# A nanobody against a putative pterin-4-alpha-carbinolamine dehydratase

The starting design was a nanobody that rested its CDR2 and CDR3 loops on a charged, largely helical patch of a putative pterin-4-alpha-carbinolamine dehydratase. Every structure and binding effect described here was computed, not measured.

Target sequence: MMSLTEKKCVPCEGGVPTIQGQEIENYTCQLKSKWTVVEEKLLRREFTFPDFVTALAFVNKVGAIAEEEGHHPDLHLSYGKVVVELWTHAIQGLSENDFIVAAKIDALGF

Starting nanobody: QVQLVESGGGLVQAGGSLRLSCAASGLTVSDYSMAWFRRAPGKEREFVAAISPYTGRIYYADSVKGRFTISRDHAKNTVSLQMNSLRPEDTAVYYCAAALALSPLGGRIRLRGVYWGQGTRVTVSA

Here is the predicted structure of the unmutated complex.
């Protein structure tokens, strides 16, 4: 079975159904427990750091993952904190790409 | 100060093999997109192979797929390119590159925030 970190994001076309219900749990069981699913529409996780420089370094690592996958989170950077939000604009909700990127962020070990 | 130093180039007959090595200092190879590019005489620099940071996903140019193997060694802080079944058209100066990000968008590998090595020459004779 291919883990989420082994998968590659693919472009998501509009009109494709969002991931909902039990299917969300099939994905979130593969993620760190600190990811929150908001209204079955997005994934959110807060990361804390000792200062701004370490938070910025984390943002850049997430940026590298996002660029490689072609799927980008919303990133909210402040002193000692980064909030990462993942959702798919084309379908206005969750796609497999959101979970793939979340799992790869988890693999950074924060 | 970041430095990338390539080695292992030389003259080889078609069908032969060479192993290129890139020693990095001032950065950790597993934190960067590590890549090999090459420039043939009179041509533009072209992508050969890359390893993405963190996940280690590997990319090859179609012209070298199945013949070349990129690898990295975290303990030695090196990136290598094993080149098998060499052809005269593989003749080029090979450059090691380290980038903050790798983007495969549009089917092309694009690097951002790039450090380059000095290059090592590979000549493949008929």
């Amino acid at each position: 079975m291919m883990s989420l970190t082994e998968k590659k994001c693919v472009p998501c076309e509009g009109g494709v159904p969002t991931i909902q219900g039990q299917e969300i749990e099939n994905y979130t069981c593969q993620l760190k427990s600190k990811w929150t699913v908001v209204e079955e529409k997005l994934l959110r996780r807060e990361f804390t750091f000792p200062d701004f420089v370490t938070a910025l370094a984390f943002v850049n690592k997430v940026g590298a993952i996002a660029e490689e996958e072609g799927h980008h989170p919303d990133l909210h950077l402040s002193y000692g904190k980064v909030v990462v939000e993942l959702w798919t604009h084309a379908i206005q909700g969750l796609s497999e790409n959101d979970f793939i990127v979340a799992a790869k962020i988890d693999a950074l070990g924060f | 100060q970041v430095q990338l130093v390539e080695s292992g180039g030389g003259l080889v007959q078609a069908g032969g093999s060479l192993r290129l090595s890139c020693a990095a200092s001032g950065l950790t190879v597993s934190d960067y997109s590590m890549a090999w590019f090459r420039r043939a005489p009179g041509k533009e620099r072209e992508f050969v192979a890359a390893i993405s940071p963190y996940t280690g996903r590997i990319y090859y140019a179609d012209s070298v797929k199945g013949r070349f193997t990129i690898s990295r060694d975290h303990a030695k802080n090196t990136v290598s390119l094993q080149m098998n079944s060499l052809r005269p058209e593989d003749t080029a100066v090979y450059y090691c590159a380290a980038a903050l990000a790798l983007s495969p968008l549009g089917g092309r590998i694009r690097l951002r925030g790039v450090y380059w090595g000095q290059g090592t020459r590979v000549t493949v004779s008929a």

Numbering runs sequentially along each chain, without an antibody scheme. Target E68 received hydrogen bonds from the nanobody's S52 and Y59, shared a backbone hydrogen bond with L102, and touched P104. Nearby, the nanobody's Y54, T55 and R57 each met a target lysine. Every candidate was built from, and compared with, the best design so far, called the parent sequence.

## CDR2 and the target's lysines

The first candidate, Y54Q+T55R+P104H, changed the residues lying against target K61 and L108 (Y54), K104 (T55) and E68 (P104). It was predicted to bind worse and could not be placed reliably. Losing an aromatic surface or adding positive charge beside a lysine may have hurt.

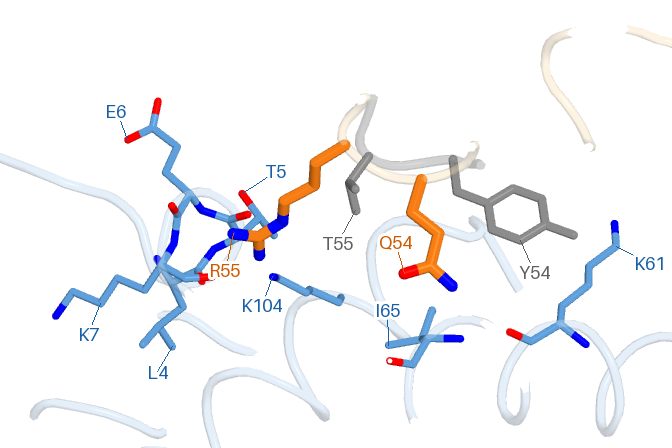
Y54Q and T55R overlaid on the parent pose near target K61, I65 and K104, with old side chains gray, new ones orange and target residues blue. In every panel, a dashed line is a polar contact in that particular model; only those that persist from model to model count as bonds in the text.

R57Y replaced an arginine that leaned on the similarly charged target K8. The mutation was computed to be favorable and entered the parent sequence. The tyrosine nestled against target K8, E68 and E69, hydrogen bonding to E69, K104 and the backbone of K7. Binder T55 also gained a hydrogen bond to target E68. Both relief of repulsion and the new bonds probably contributed.

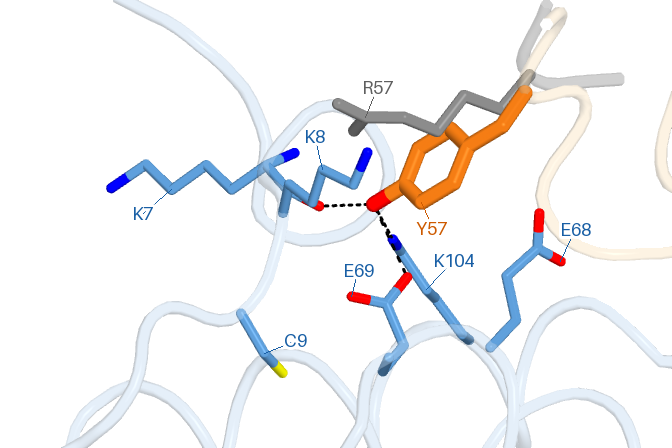
R57Y among target K7, K8, E68, E69 and K104.

## The loops around target E67 and E68

In P53A+S103T+P104R, P53 had no consistent partner, while S103 touched target E67 and P104 touched target E68. The combination was predicted to weaken binding greatly. No dependable pose emerged to explain why, although removing two prolines could have loosened the loops.

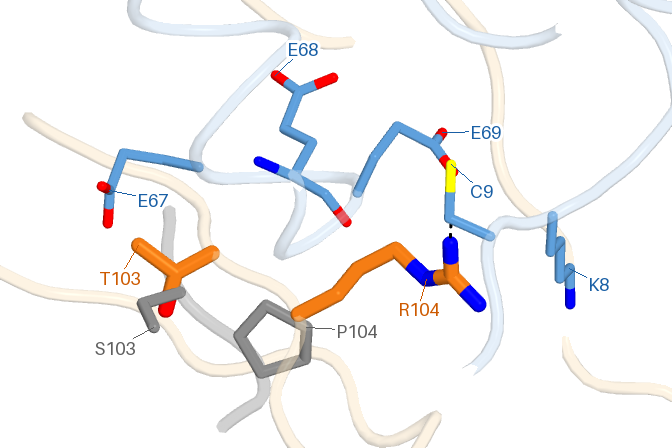
P104R and S103T near target K8, E67, E68 and E69.

Y59H+S103N+P104Y altered the same CDR3 pair along with Y59, a hydrogen bond partner of target E68. This candidate was predicted to bind far worse, and its placement was uncertain. The shorter histidine may have failed to reach the glutamate.

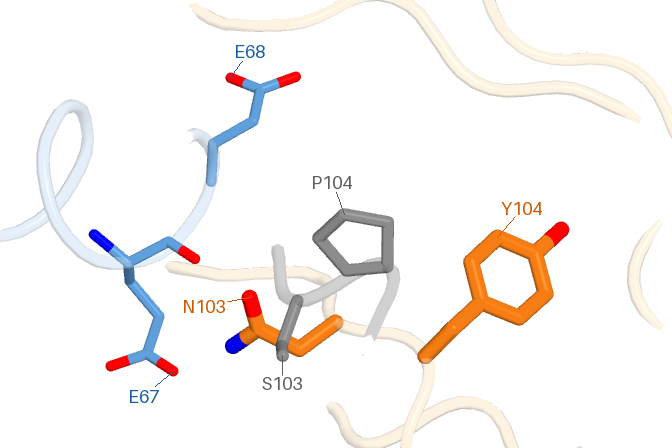
P104Y and S103N overlaid on the parent pose beside target E67 and E68.

Next came D31R+Y57T+S103V. D31 grazed target K61, Y57 bonded to target K7, E69 and K104, and S103 met target E67. The set was computed to be strongly unfavorable, with no trustworthy pose. Threonine was probably too short to maintain the tyrosine's network.

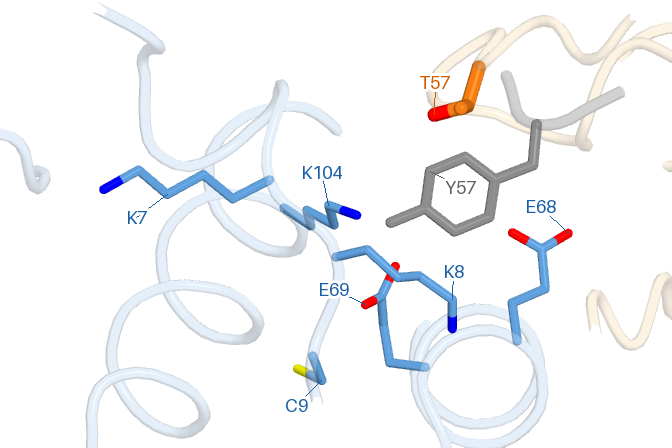
Y57T near target K7, K8, E69 and K104.

D31E+Y57N+L102N changed that same light contact and tyrosine network, plus a leucine that skimmed target E67 and E68. It was predicted to be highly deleterious and left the binding mode unresolved. Asparagine can hydrogen bond, but presumably could not replace the ring's reach and surface.

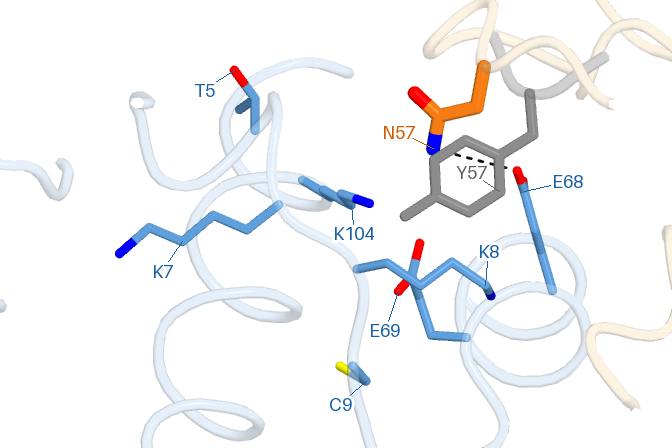
Y57N with target K7, K8, E69 and K104.

S52Y+Y59K+S103Y replaced two hydrogen bond donors to target E68 and the serine beside target E67. Binding was predicted to weaken sharply. There was no reliable structure, but two bulky rings in place of serines might have crowded the interface.

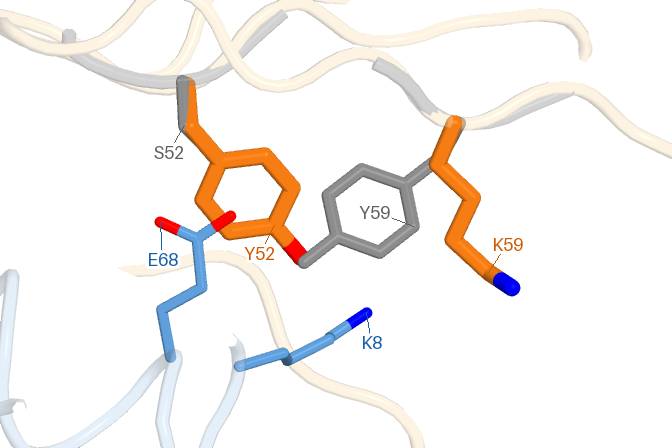
Y59K and S52Y overlaid on the parent pose by target K8 and E68.

Y57R+L100E+G106L swapped the hydrogen-bonded tyrosine back to arginine, and also changed L100, which brushed target A64, and G106, which lacked a steady partner. The candidate was predicted to bind much worse and found no convincing pose. Renewed repulsion from target K8 was one plausible contributor.

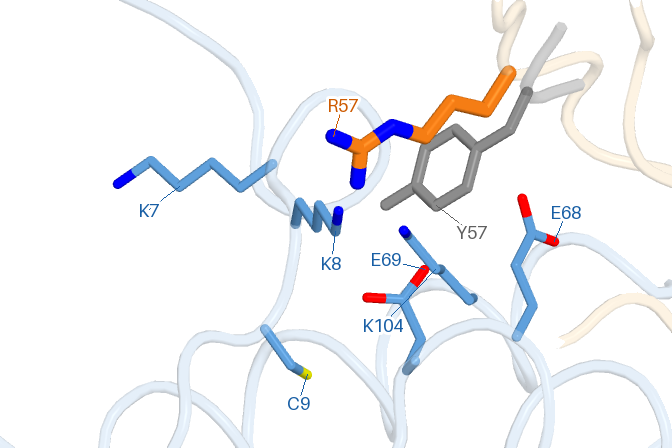
Y57R near target K8, E69 and K104.

## CDR2 side chains facing target E68

S52G+T55M+S103A removed three hydroxyls: S52 and T55 had bonded to target E68, and S103 had rested on target E67. The change was computed to be very unfavorable, without a settled pose. A flexible glycine or an oversized methionine could have disturbed the fit around the glutamate.

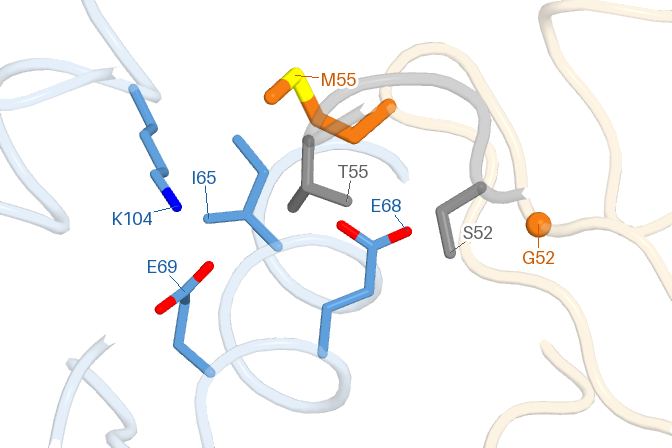
T55M and S52G near target I65, E68, E69 and K104.

Y54D+T55K+Y59E put charges in place of Y54, which by then covered target K61, A64, I65 and L108, and two donors to target E68. It was predicted to be severely deleterious, and its position was unclear. Trading aromatic rings for acids near an acidic patch likely cost packing and added repulsion.

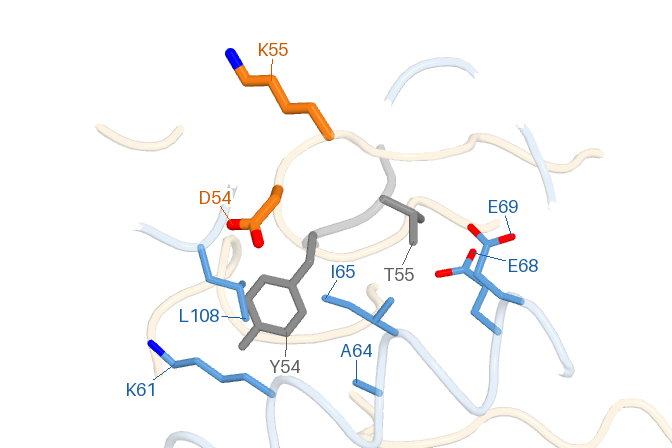
Y54D and T55K overlaid on the parent pose near target K61, A64, I65, E68 and L108.

Y57F+Y59G+P104G deleted the hydroxyl from Y57's network and stripped two side chains that touched target E68. These mutations were predicted to weaken binding substantially. No pose was dependable, and the missing hydroxyl's effect could not be separated from that of the glycines.

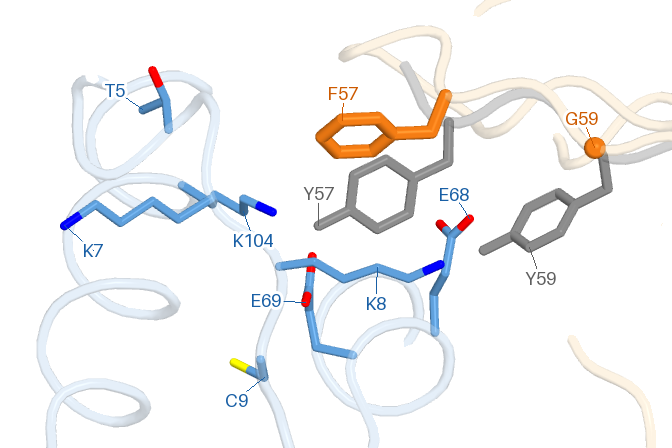
Y57F and Y59G overlaid on the parent pose by target K7, E68, E69 and K104.

Y59R changed only the tyrosine that lay against target E68 and hydrogen bonded to it. It was predicted to bind far worse, with no reliable placement. Although arginine can pair with glutamate, opposite charge apparently could not substitute for the ring's shape here.

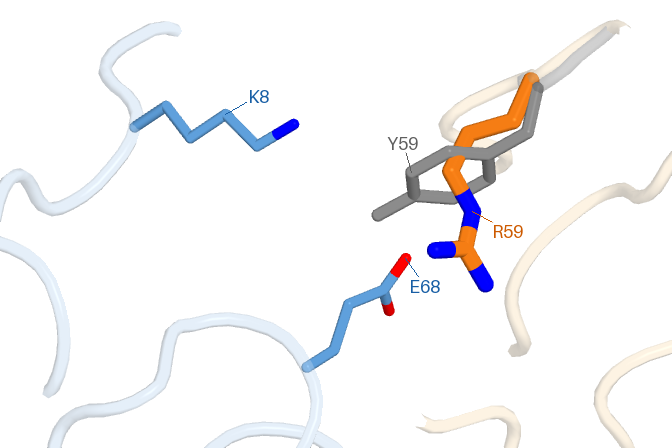
Y59R overlaid on the parent pose beside target K8 and E68.

S52A+P53A+S103T replaced a donor to target E68, a proline without a steady contact, and the serine next to target E67. This set was predicted to be beneficial and became the parent sequence. A52 sat against target E68, which now took hydrogen bonds from the backbones of binder A53, Y54 and T55, while losing its bond to Y59 and its contact with Y57. T103 hydrogen bonded to target E67.

Proline lacks a backbone NH, so P53A supplied a new donor, and the small A52 may have let the glutamate settle into the loop. P53A and S103T had appeared in an unfavorable candidate earlier, suggesting that their surroundings mattered.

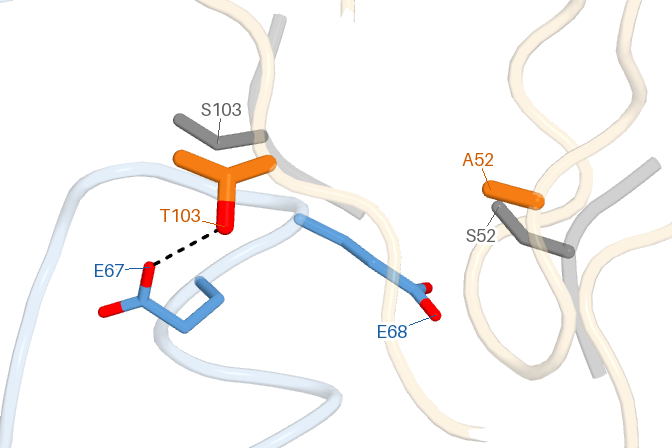
S52A and S103T with target E67 and E68.

## CDR3 and the edges of the site

A101Y+L102V+P104R changed an alanine with no regular contact, the leucine skimming target E67 and E68, and the proline on target E68. It was predicted to strengthen binding, and all three mutations were carried forward. Y101 lay on target A64, and V102 made a backbone-to-backbone hydrogen bond with target E68. R104 formed a salt bridge with target E69 and hydrogen bonds to the target backbone at C9, E67 and E69.

The arginine's reach offered a plausible explanation, though no candidate isolated it. Its earlier appearance in an unfavorable set suggested that it needed A52 or its new CDR3 neighbors.

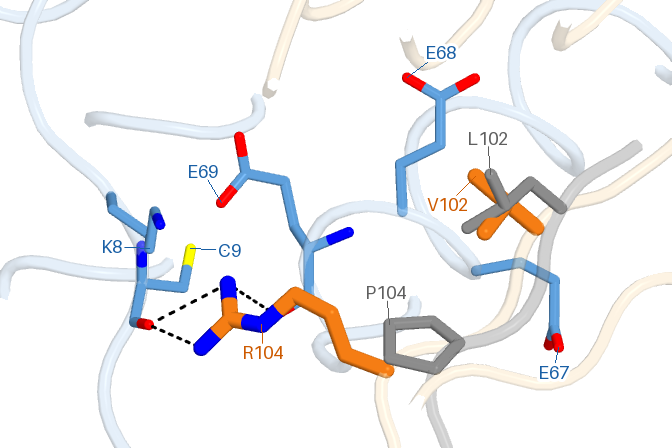
P104R and L102V among target K8, C9, E67, E68 and E69.

Y54D+V102Y+T103A altered the ring spanning target K61, A64, I65, E68 and L108, the valine bonded to target E68, and the threonine bonded to target E67. The result was computed to be highly unfavorable and yielded no credible pose. Both candidates containing Y54D fared badly, consistent with a need for the ring, though each carried other mutations.

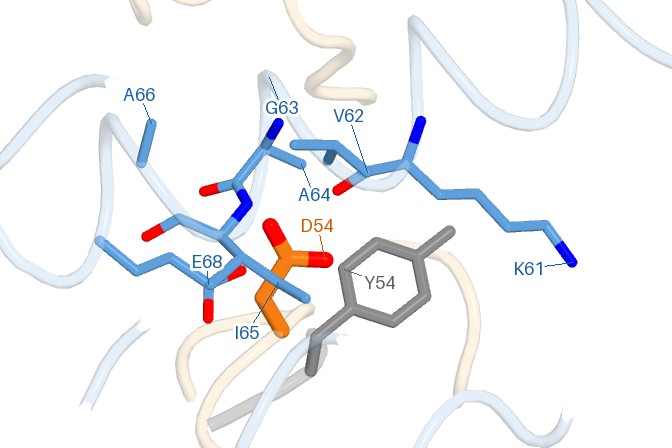
Y54D overlaid on the parent pose near target K61, A64, I65 and E68.

V29I+V102L+G107D changed two residues without steady target contacts and restored leucine where valine had touched and backbone-bonded to target E68. The candidate was predicted to bind far better and became the parent sequence. L102 kept the backbone bond, while I29 and D107 found no steady partners. Binder D31 gained a salt bridge to target K61, but R104 lost its salt bridge to target E69 and its packing against E68, and sat close to the positive charge of target K8. These mixed changes did not explain so large a gain.

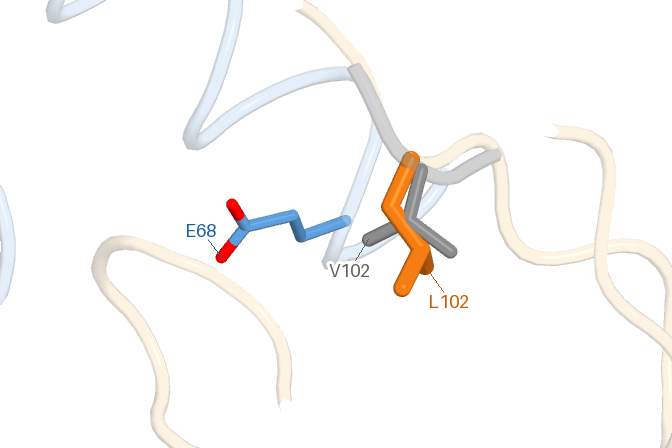
V102L beside target E68.

Y101V shrank the side chain resting on target A64. It was predicted to be roughly neutral, so the parent sequence kept tyrosine. Valine touched target E67 instead, perhaps exchanging one modest contact for another.

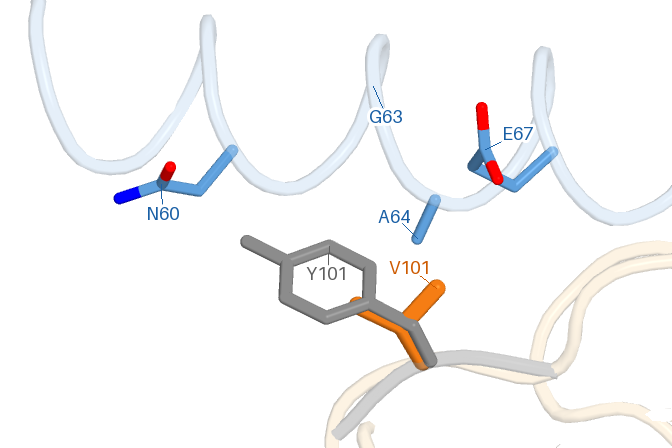
Y101V near target N60, G63, A64 and E67.

## The whole interface

The best design was V29I+S52A+P53A+R57Y+A101Y+S103T+P104R+G107D. It had a confidently modelled interface and was predicted to bind far better than the starting nanobody.

Final nanobody: QVQLVESGGGLVQAGGSLRLSCAASGLTISDYSMAWFRRAPGKEREFVAAIAAYTGYIYYADSVKGRFTISRDHAKNTVSLQMNSLRPEDTAVYYCAAALYLTRLGDRIRLRGVYWGQGTRVTVSA

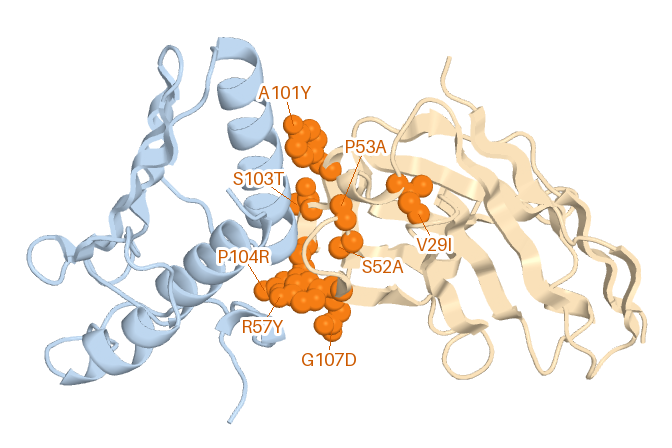
The final complex, with the target pale blue, the binder pale orange and side chains that differ from the start shown as orange spheres.

The predictions favored a binder that cradled target E68 with a small residue at 52, backbone donors at 53 to 55, a threonine hydroxyl at 55 and a backbone bond from 102. Two tyrosines flanked this center: Y54 covered target K61, A64, I65 and L108, while Y57 linked target K7, E69 and K104. In CDR3, T103 suited target E67, and R104 reached the target backbone when its surroundings allowed. At the edges, D31 paired with target K61, and position 101 accepted either tyrosine or valine.

The predictions most directly disfavored arginine at 57, beside target K8, and at 59. Combined mutations also argued, less conclusively, against removing the rings at 54 and 57 or putting bulky side chains at 52 and 55. Despite all its charges, this surface appeared to favor close fit and well-placed hydrogen bonds over simple charge matching.